Mutating a minibinder against a bacterial acetyltransferase

The target is a GCN5-related N-acetyltransferase from Burkholderia vietnamiensis. Its binding site spans several strands and the loops and helices around them, mixing hydrophobic surface with charged side chains.

The target sequence: MSDAIVTPRLICKPLKEEHASLMFPLLQDQRIYEHIPDQKPESVERLRERYQALVRGNTRNPSELWLNWILFIKNGKVPIGYFQATIQDNYCSIGYVIGSPYWRQHYGSEACLHLITELFATYPFTFIQAEIDTRNHASLEFVKKMGFIHKSFDEANNDEVFETTRSAWQKIVCARAK

The starting design, a 65-residue minibinder: MSKIRMTAKDKLLKEMQKAVKKLHENFGLSEEELLEYVKENYPDLQINYAYSDSELEKIIRKALE

The predicted pose of the binder on its target:
């Protein structure tokens, strides 16, 4: 997907390395890193290099497709987070971060709704999986509300694995349109 | 609503941190030894995600806290 995805409040732009200067201030918020093992980027240049690598993709396993978006508020100028999808075989795995100033405004759920719908429309995979830390109660509740079904426990990562299908997702989207 | 969901890269970092912590606790490896272990056993972190040695050292230290 090379085009931006537009939602009621968001413009989700395909990641480019030049987004690093825009994202760097948002990613300095230490609260993000209380929930993921990564460290905040030390400089715009290091973040740009990370984005260059993400754009380049998985060179050791090229069949694994990486899709990344920067999430902008509708004017397209203010980044609020990022969304990632990883596609291999019949599966798509998703992850995302919303910056702390934008929490509790349903931006994450808006991004998921529209980007998952577009992913199913664009690619032939059947399943989307979300692996959610057992301590992340808000994410667990969200995926349950969106109709994801619990499939397994990933013991290595202490994650609950949830899954939805193309047909199940279409039903959720139709129900929400009412 | 959920604010954060780990990406595939974050899951790889989490797996690496668990391995590093076990090695430190069970065998007392130094940070230098742990960095070399990570570079050998998790090469995608540098090859595909562009982590520097310095960045990996910090993530290793975070695991040992």

Nothing here is measured in a lab: the structures and the outcomes are all computed predictions. Each step mutates the best design so far and is compared with it.

Q: What happens when the binder's methionine 1, at the tip of its N-terminal loop, changes to aspartate?

A: The design ranks higher, and the mutation is kept. Met1 only grazes the target's Ala138, while Asp1 rests against target His106. A short polar side chain may suit this chain end better than a greasy one, especially beside a histidine.

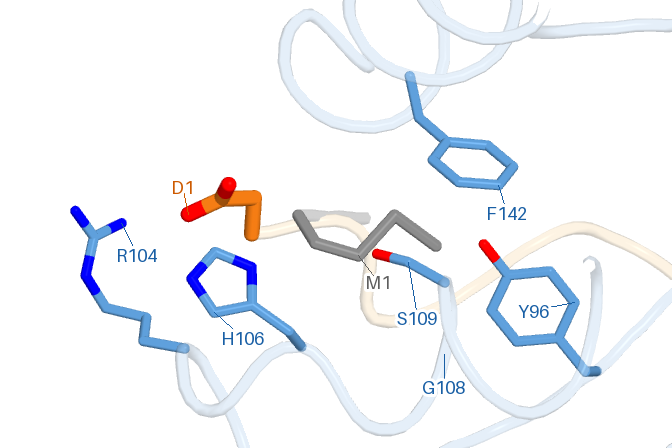
Methionine 1 (gray) to aspartate (orange), with target residues including Tyr96, Arg104 and His106 in blue. The close-ups each come from a single predicted structure, whose polar contacts are dashed; the discussion ignores those that don't recur across predictions.

Q: What about glutamate 55 to serine, in the binder's fourth helix?

A: Predicted affinity decreases sharply, so Glu55 stays. The glutamate forms salt bridges with target Arg46 and Arg50, despite lying near the target's negative Glu42. Serine hydrogen bonds to Glu42 but gives up the bridges, and binder Ala50 loses its backbone hydrogen bond to Arg46. Pairing with the arginines appears to outweigh any nearby repulsion.

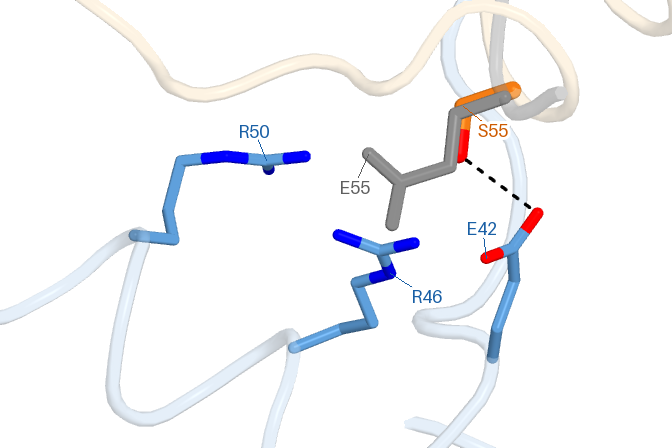
Glutamate 55 to serine, beside target Glu42, Arg46 and Arg50.

Q: How do glutamine 17 to valine and isoleucine 59 to valine, in the first and fourth helices, fare together?

A: The pair ranks lower and is dropped. Val17 sits more snugly against target Pro37 than glutamine does, while Val59 loses isoleucine's faint contact with target Asp38. Elsewhere, binder Ile4 comes away from target His35, and binder Asp10 from Pro37. Those losses may matter, but neither mutation can be singled out.

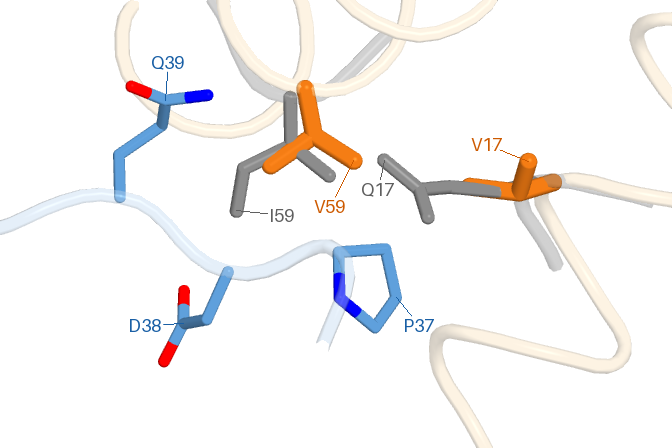
Glutamine 17 and isoleucine 59 to valine, near target Pro37, Asp38 and Gln39.

Q: What comes of lysine 3 to glycine with threonine 7 to alanine, both in the N-terminal loop?

A: Predicted affinity decreases, and the pair is set aside. Lys3 leans on target Trp103 and shares a backbone hydrogen bond with target Ile98; here Gly3 does neither. Ala7 keeps threonine's contact with target Gln84 but not with Gly95. Binder Ile4 and Arg5 also lose some packing, suggesting that the whole loop loosens.

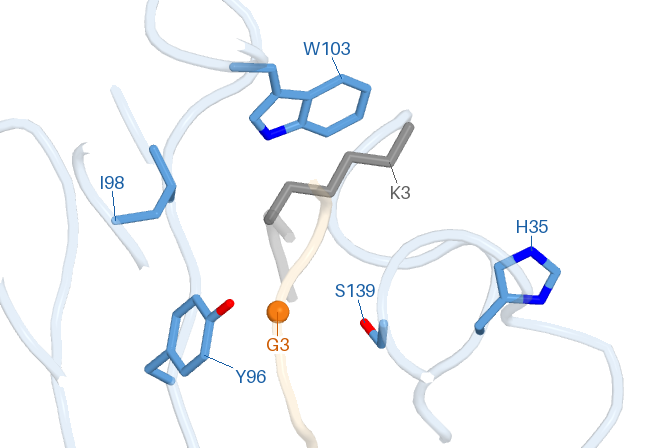
Lysine 3 to glycine, with target Tyr96, Ile98, Trp103 and Ser139.

Q: And lysine 3 to glycine by itself?

A: This ranks higher and becomes the best design so far. Gly3 keeps the backbone bond to target Ile98, while binder Ser2 and Ile4 take over contact with target Trp103, though Ser2 loses a hydrogen bond to target Tyr96. Removing the side chain may let its neighbours settle in. The result also implicates Ala7 in the previous step's decline.

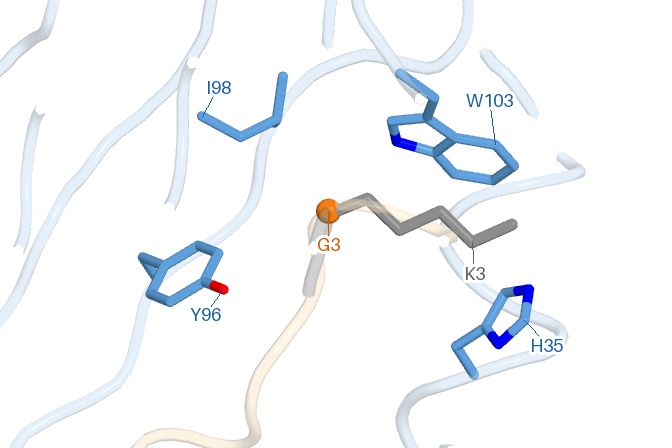
Lysine 3 to glycine, with target His35, Tyr96, Ile98 and Trp103.

Q: Next door in the loop, what does isoleucine 4 to methionine do?

A: The design ranks lower, so Ile4 remains. Isoleucine nestles among the target's Ile32, His35, Val97 and Trp103. Methionine trades His35 for target Ile36 and adds a backbone hydrogen bond to target Ser139. The contacts show no obvious net loss, but a flexible chain may fit less firmly than a branched one.

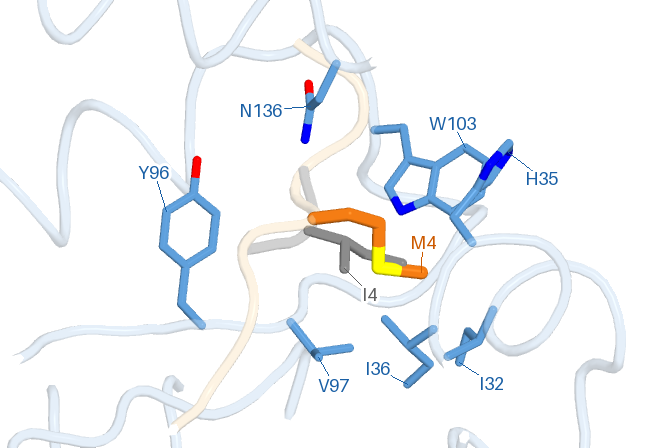
Isoleucine 4 to methionine, among target Ile32, His35, Ile36, Val97 and Trp103.

Q: How does the loop respond to threonine 7 to serine?

A: Predicted affinity decreases, and threonine stays. Serine gains a hydrogen bond to target Gln84 but, like alanine, no longer lies against target Gly95. Threonine's extra methyl group plausibly fills the space over that glycine.

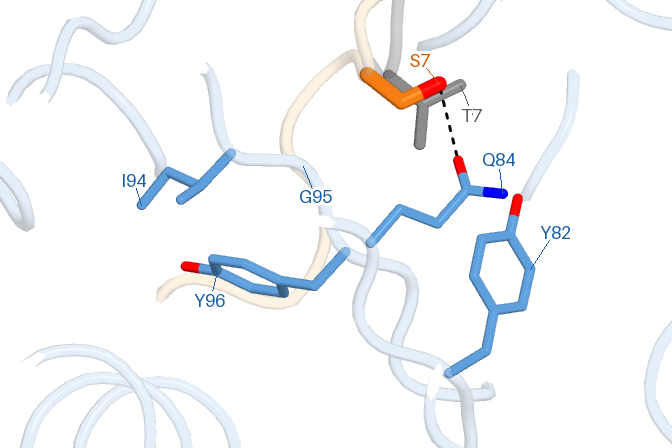
Threonine 7 to serine, near target Tyr82, Gln84 and Gly95.

Q: What is the effect of lysine 18 to arginine, in the first helix?

A: The ranking is about the same, and lysine is retained. Both residues rest on target Ala156 and hydrogen bond to its backbone. Arginine replaces packing against target Asn157 with a hydrogen bond, so either long, positive side chain seems to serve.

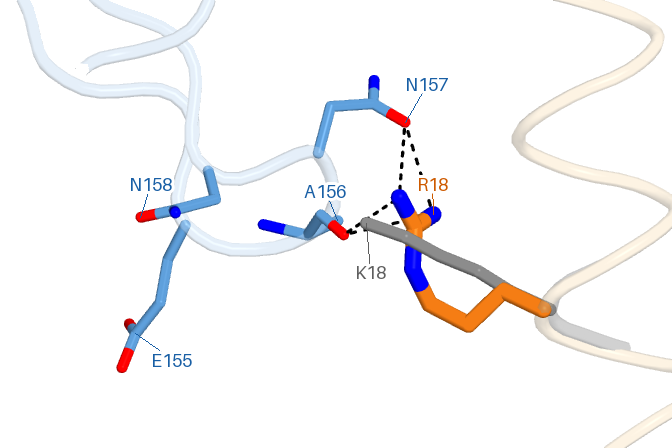
Lysine 18 to arginine, beside target Ala156 and Asn157.

Q: Back in the N-terminal loop, what about glycine 3 to leucine?

A: Leucine ranks lower and is not adopted. It makes contact with target Tyr96, Ala138 and Ser139, but the backbone bond to target Ile98 disappears, as does binder Ser2's bond to target Trp103. Accommodating this side chain seems to pull the backbone out of place.

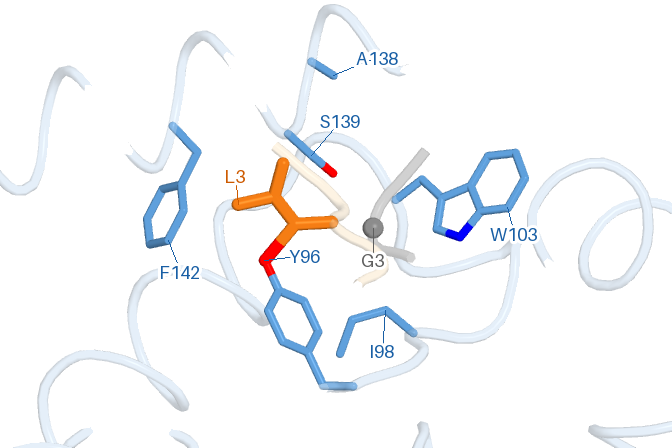
Glycine 3 to leucine, with target Tyr96, Ile98, Ala138 and Ser139.

Q: How does isoleucine 4 to leucine compare?

A: Predicted affinity decreases, leaving Ile4 in place. Leucine holds on to target His35, Val97 and Trp103 and adds a backbone bond to Ser139, but loses target Ile32. Since methionine loses His35 instead, isoleucine's shape may be what lets it reach both.

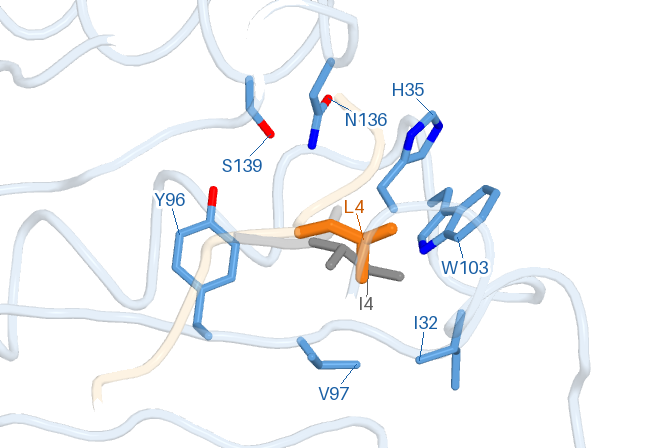
Isoleucine 4 to leucine, among target Ile32, His35, Val97 and Trp103.

Q: What follows from glycine 3 to valine in the loop, plus glutamate 55 to asparagine in the fourth helix?

A: The design ranks far lower, and both are discarded. Val3 meets target Tyr96 and Ser139 but lacks the Ile98 backbone bond, and binder Ile4 and Arg5 shed some packing. Asn55 hydrogen bonds to target Glu42 instead of bridging to Arg46 and Arg50. Each change echoes an earlier setback, though their shares here are unknown.

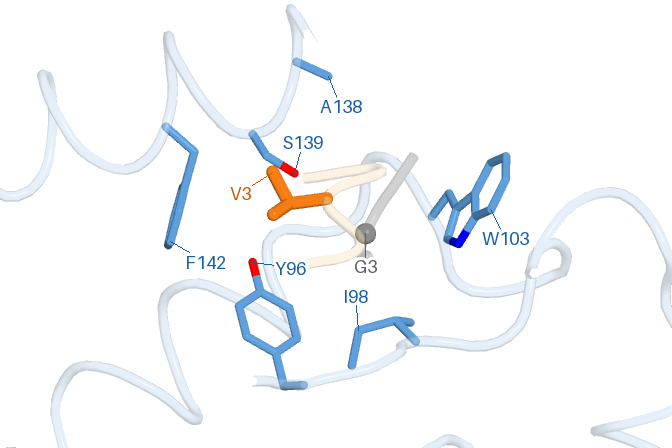
Glycine 3 to valine, with target Tyr96, Ile98 and Ser139.

Q: What if aspartate 1 to glycine accompanies threonine 7 to alanine, at opposite ends of the N-terminal loop?

A: Predicted affinity decreases greatly, so neither is kept. Asp1, which now rests on target Ala138, gives way to a glycine that only brushes it. Ala7 loses target Gln84 and Gly95 and finds no stable partner. Binder Gly3 also loses its bond to target Ile98, and binder Ile4 its contact with target His35. The loop appears to slip, perhaps through both changes.

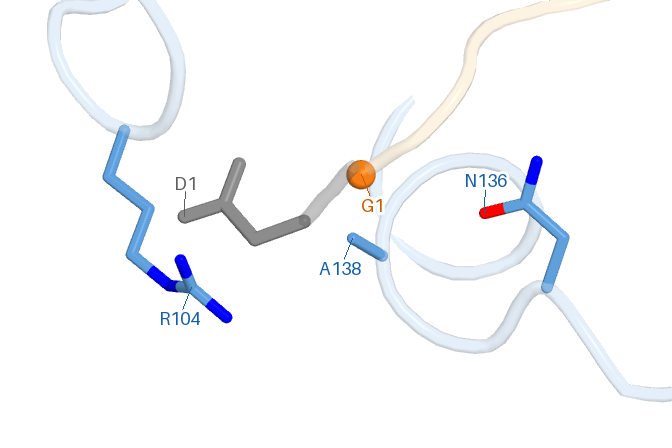
Aspartate 1 to glycine, near target Arg104, Asn136 and Ala138.

Q: How about arginine 5 to methionine in the loop, with lysine 58 to alanine in the fourth helix?

A: Predicted affinity increases, and both carry forward. Like arginine, Met5 lies against target Ile94, Gly95, Tyr96 and Ala130 and bonds to Tyr96 backbone to backbone. Ala58 gives up a salt bridge with target Glu42 and most of the contact with Gln39, while binder Asp1 gains a hydrogen bond to the backbone of target His106. An uncharged side chain may better suit the largely nonpolar surface around position 5, but neither mutation is tested alone.

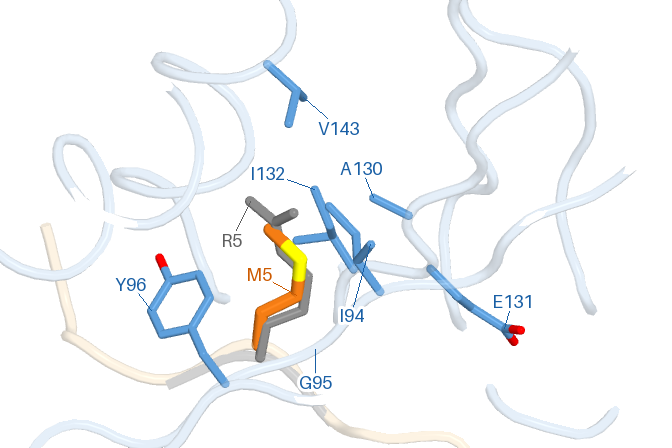
Arginine 5 to methionine, against target Ile94, Gly95, Tyr96 and Ala130.

Q: What does lysine 11 to arginine do in the first helix?

A: Predicted affinity is essentially unchanged, and Lys11 stays. Either side chain hydrogen bonds to target Ser93 and forms a salt bridge with target Glu131, which probably explains the tie.

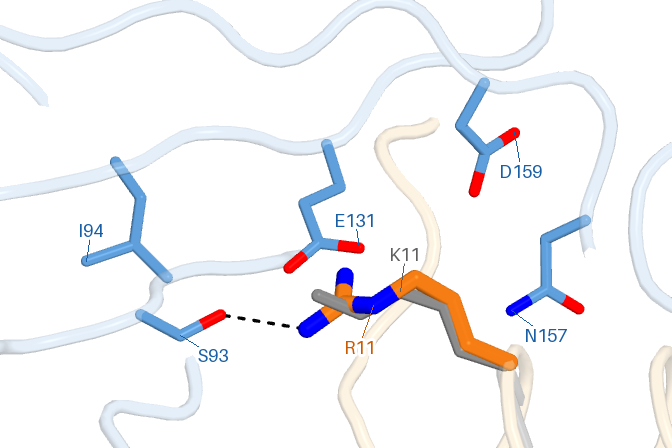
Lysine 11 to arginine, beside target Ser93 and Glu131.

Q: What happens with asparagine 48 to glutamate, in the third helix?

A: It ranks about level, so asparagine remains. Both residues sit against target Asn58 and Trp66 and hydrogen bond to target Thr59. Glutamate loses the hydrogen bond to Asn58 but gains one to the backbone of target Arg60, apparently an even trade.

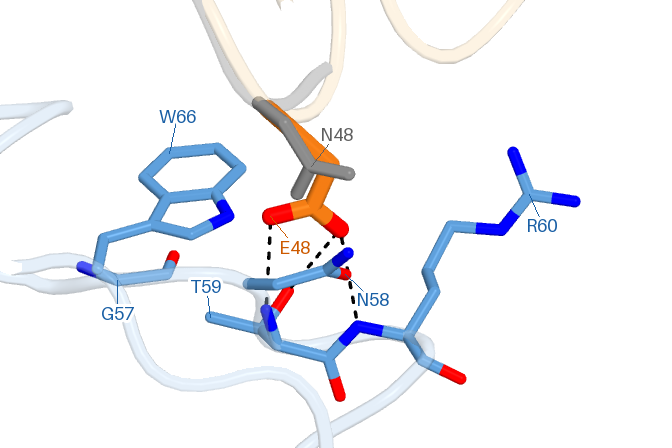
Asparagine 48 to glutamate, with target Asn58, Thr59, Arg60 and Trp66.

The best design overall ranks far higher than the start, and its interface is confidently predicted. It carries methionine 1 to aspartate, lysine 3 to glycine, arginine 5 to methionine and lysine 58 to alanine.

Its sequence: DSGIMMTAKDKLLKEMQKAVKKLHENFGLSEEELLEYVKENYPDLQINYAYSDSELEAIIRKALE

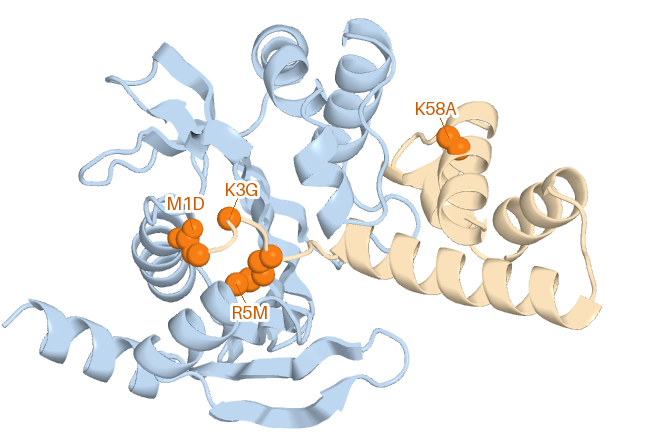
The final complex, with the target in pale blue, the binder in pale orange and side chains that differ from the start as orange spheres.

For this target, the predictions favor a binder whose N-terminal loop pairs its backbone with target Tyr96 and Ile98. Along that loop they prefer aspartate at position 1, glycine at 3, isoleucine in the hydrophobic pocket at 4 and threonine at 7. Methionine at 5 is favored too, at least alongside alanine at 58. Across the interface, binder position 55 calls for a negative side chain that reaches target Arg46 and Arg50. Binder positions 11 and 18 accept lysine or arginine, and 48 accepts asparagine or glutamate.

The predictions argue against branched hydrophobic side chains at 3, leucine or methionine at 4, smaller residues at 7 and short neutral ones at 55. A new contact seems a poor bargain when it costs the loop its backbone pairing or Glu55 its salt bridges.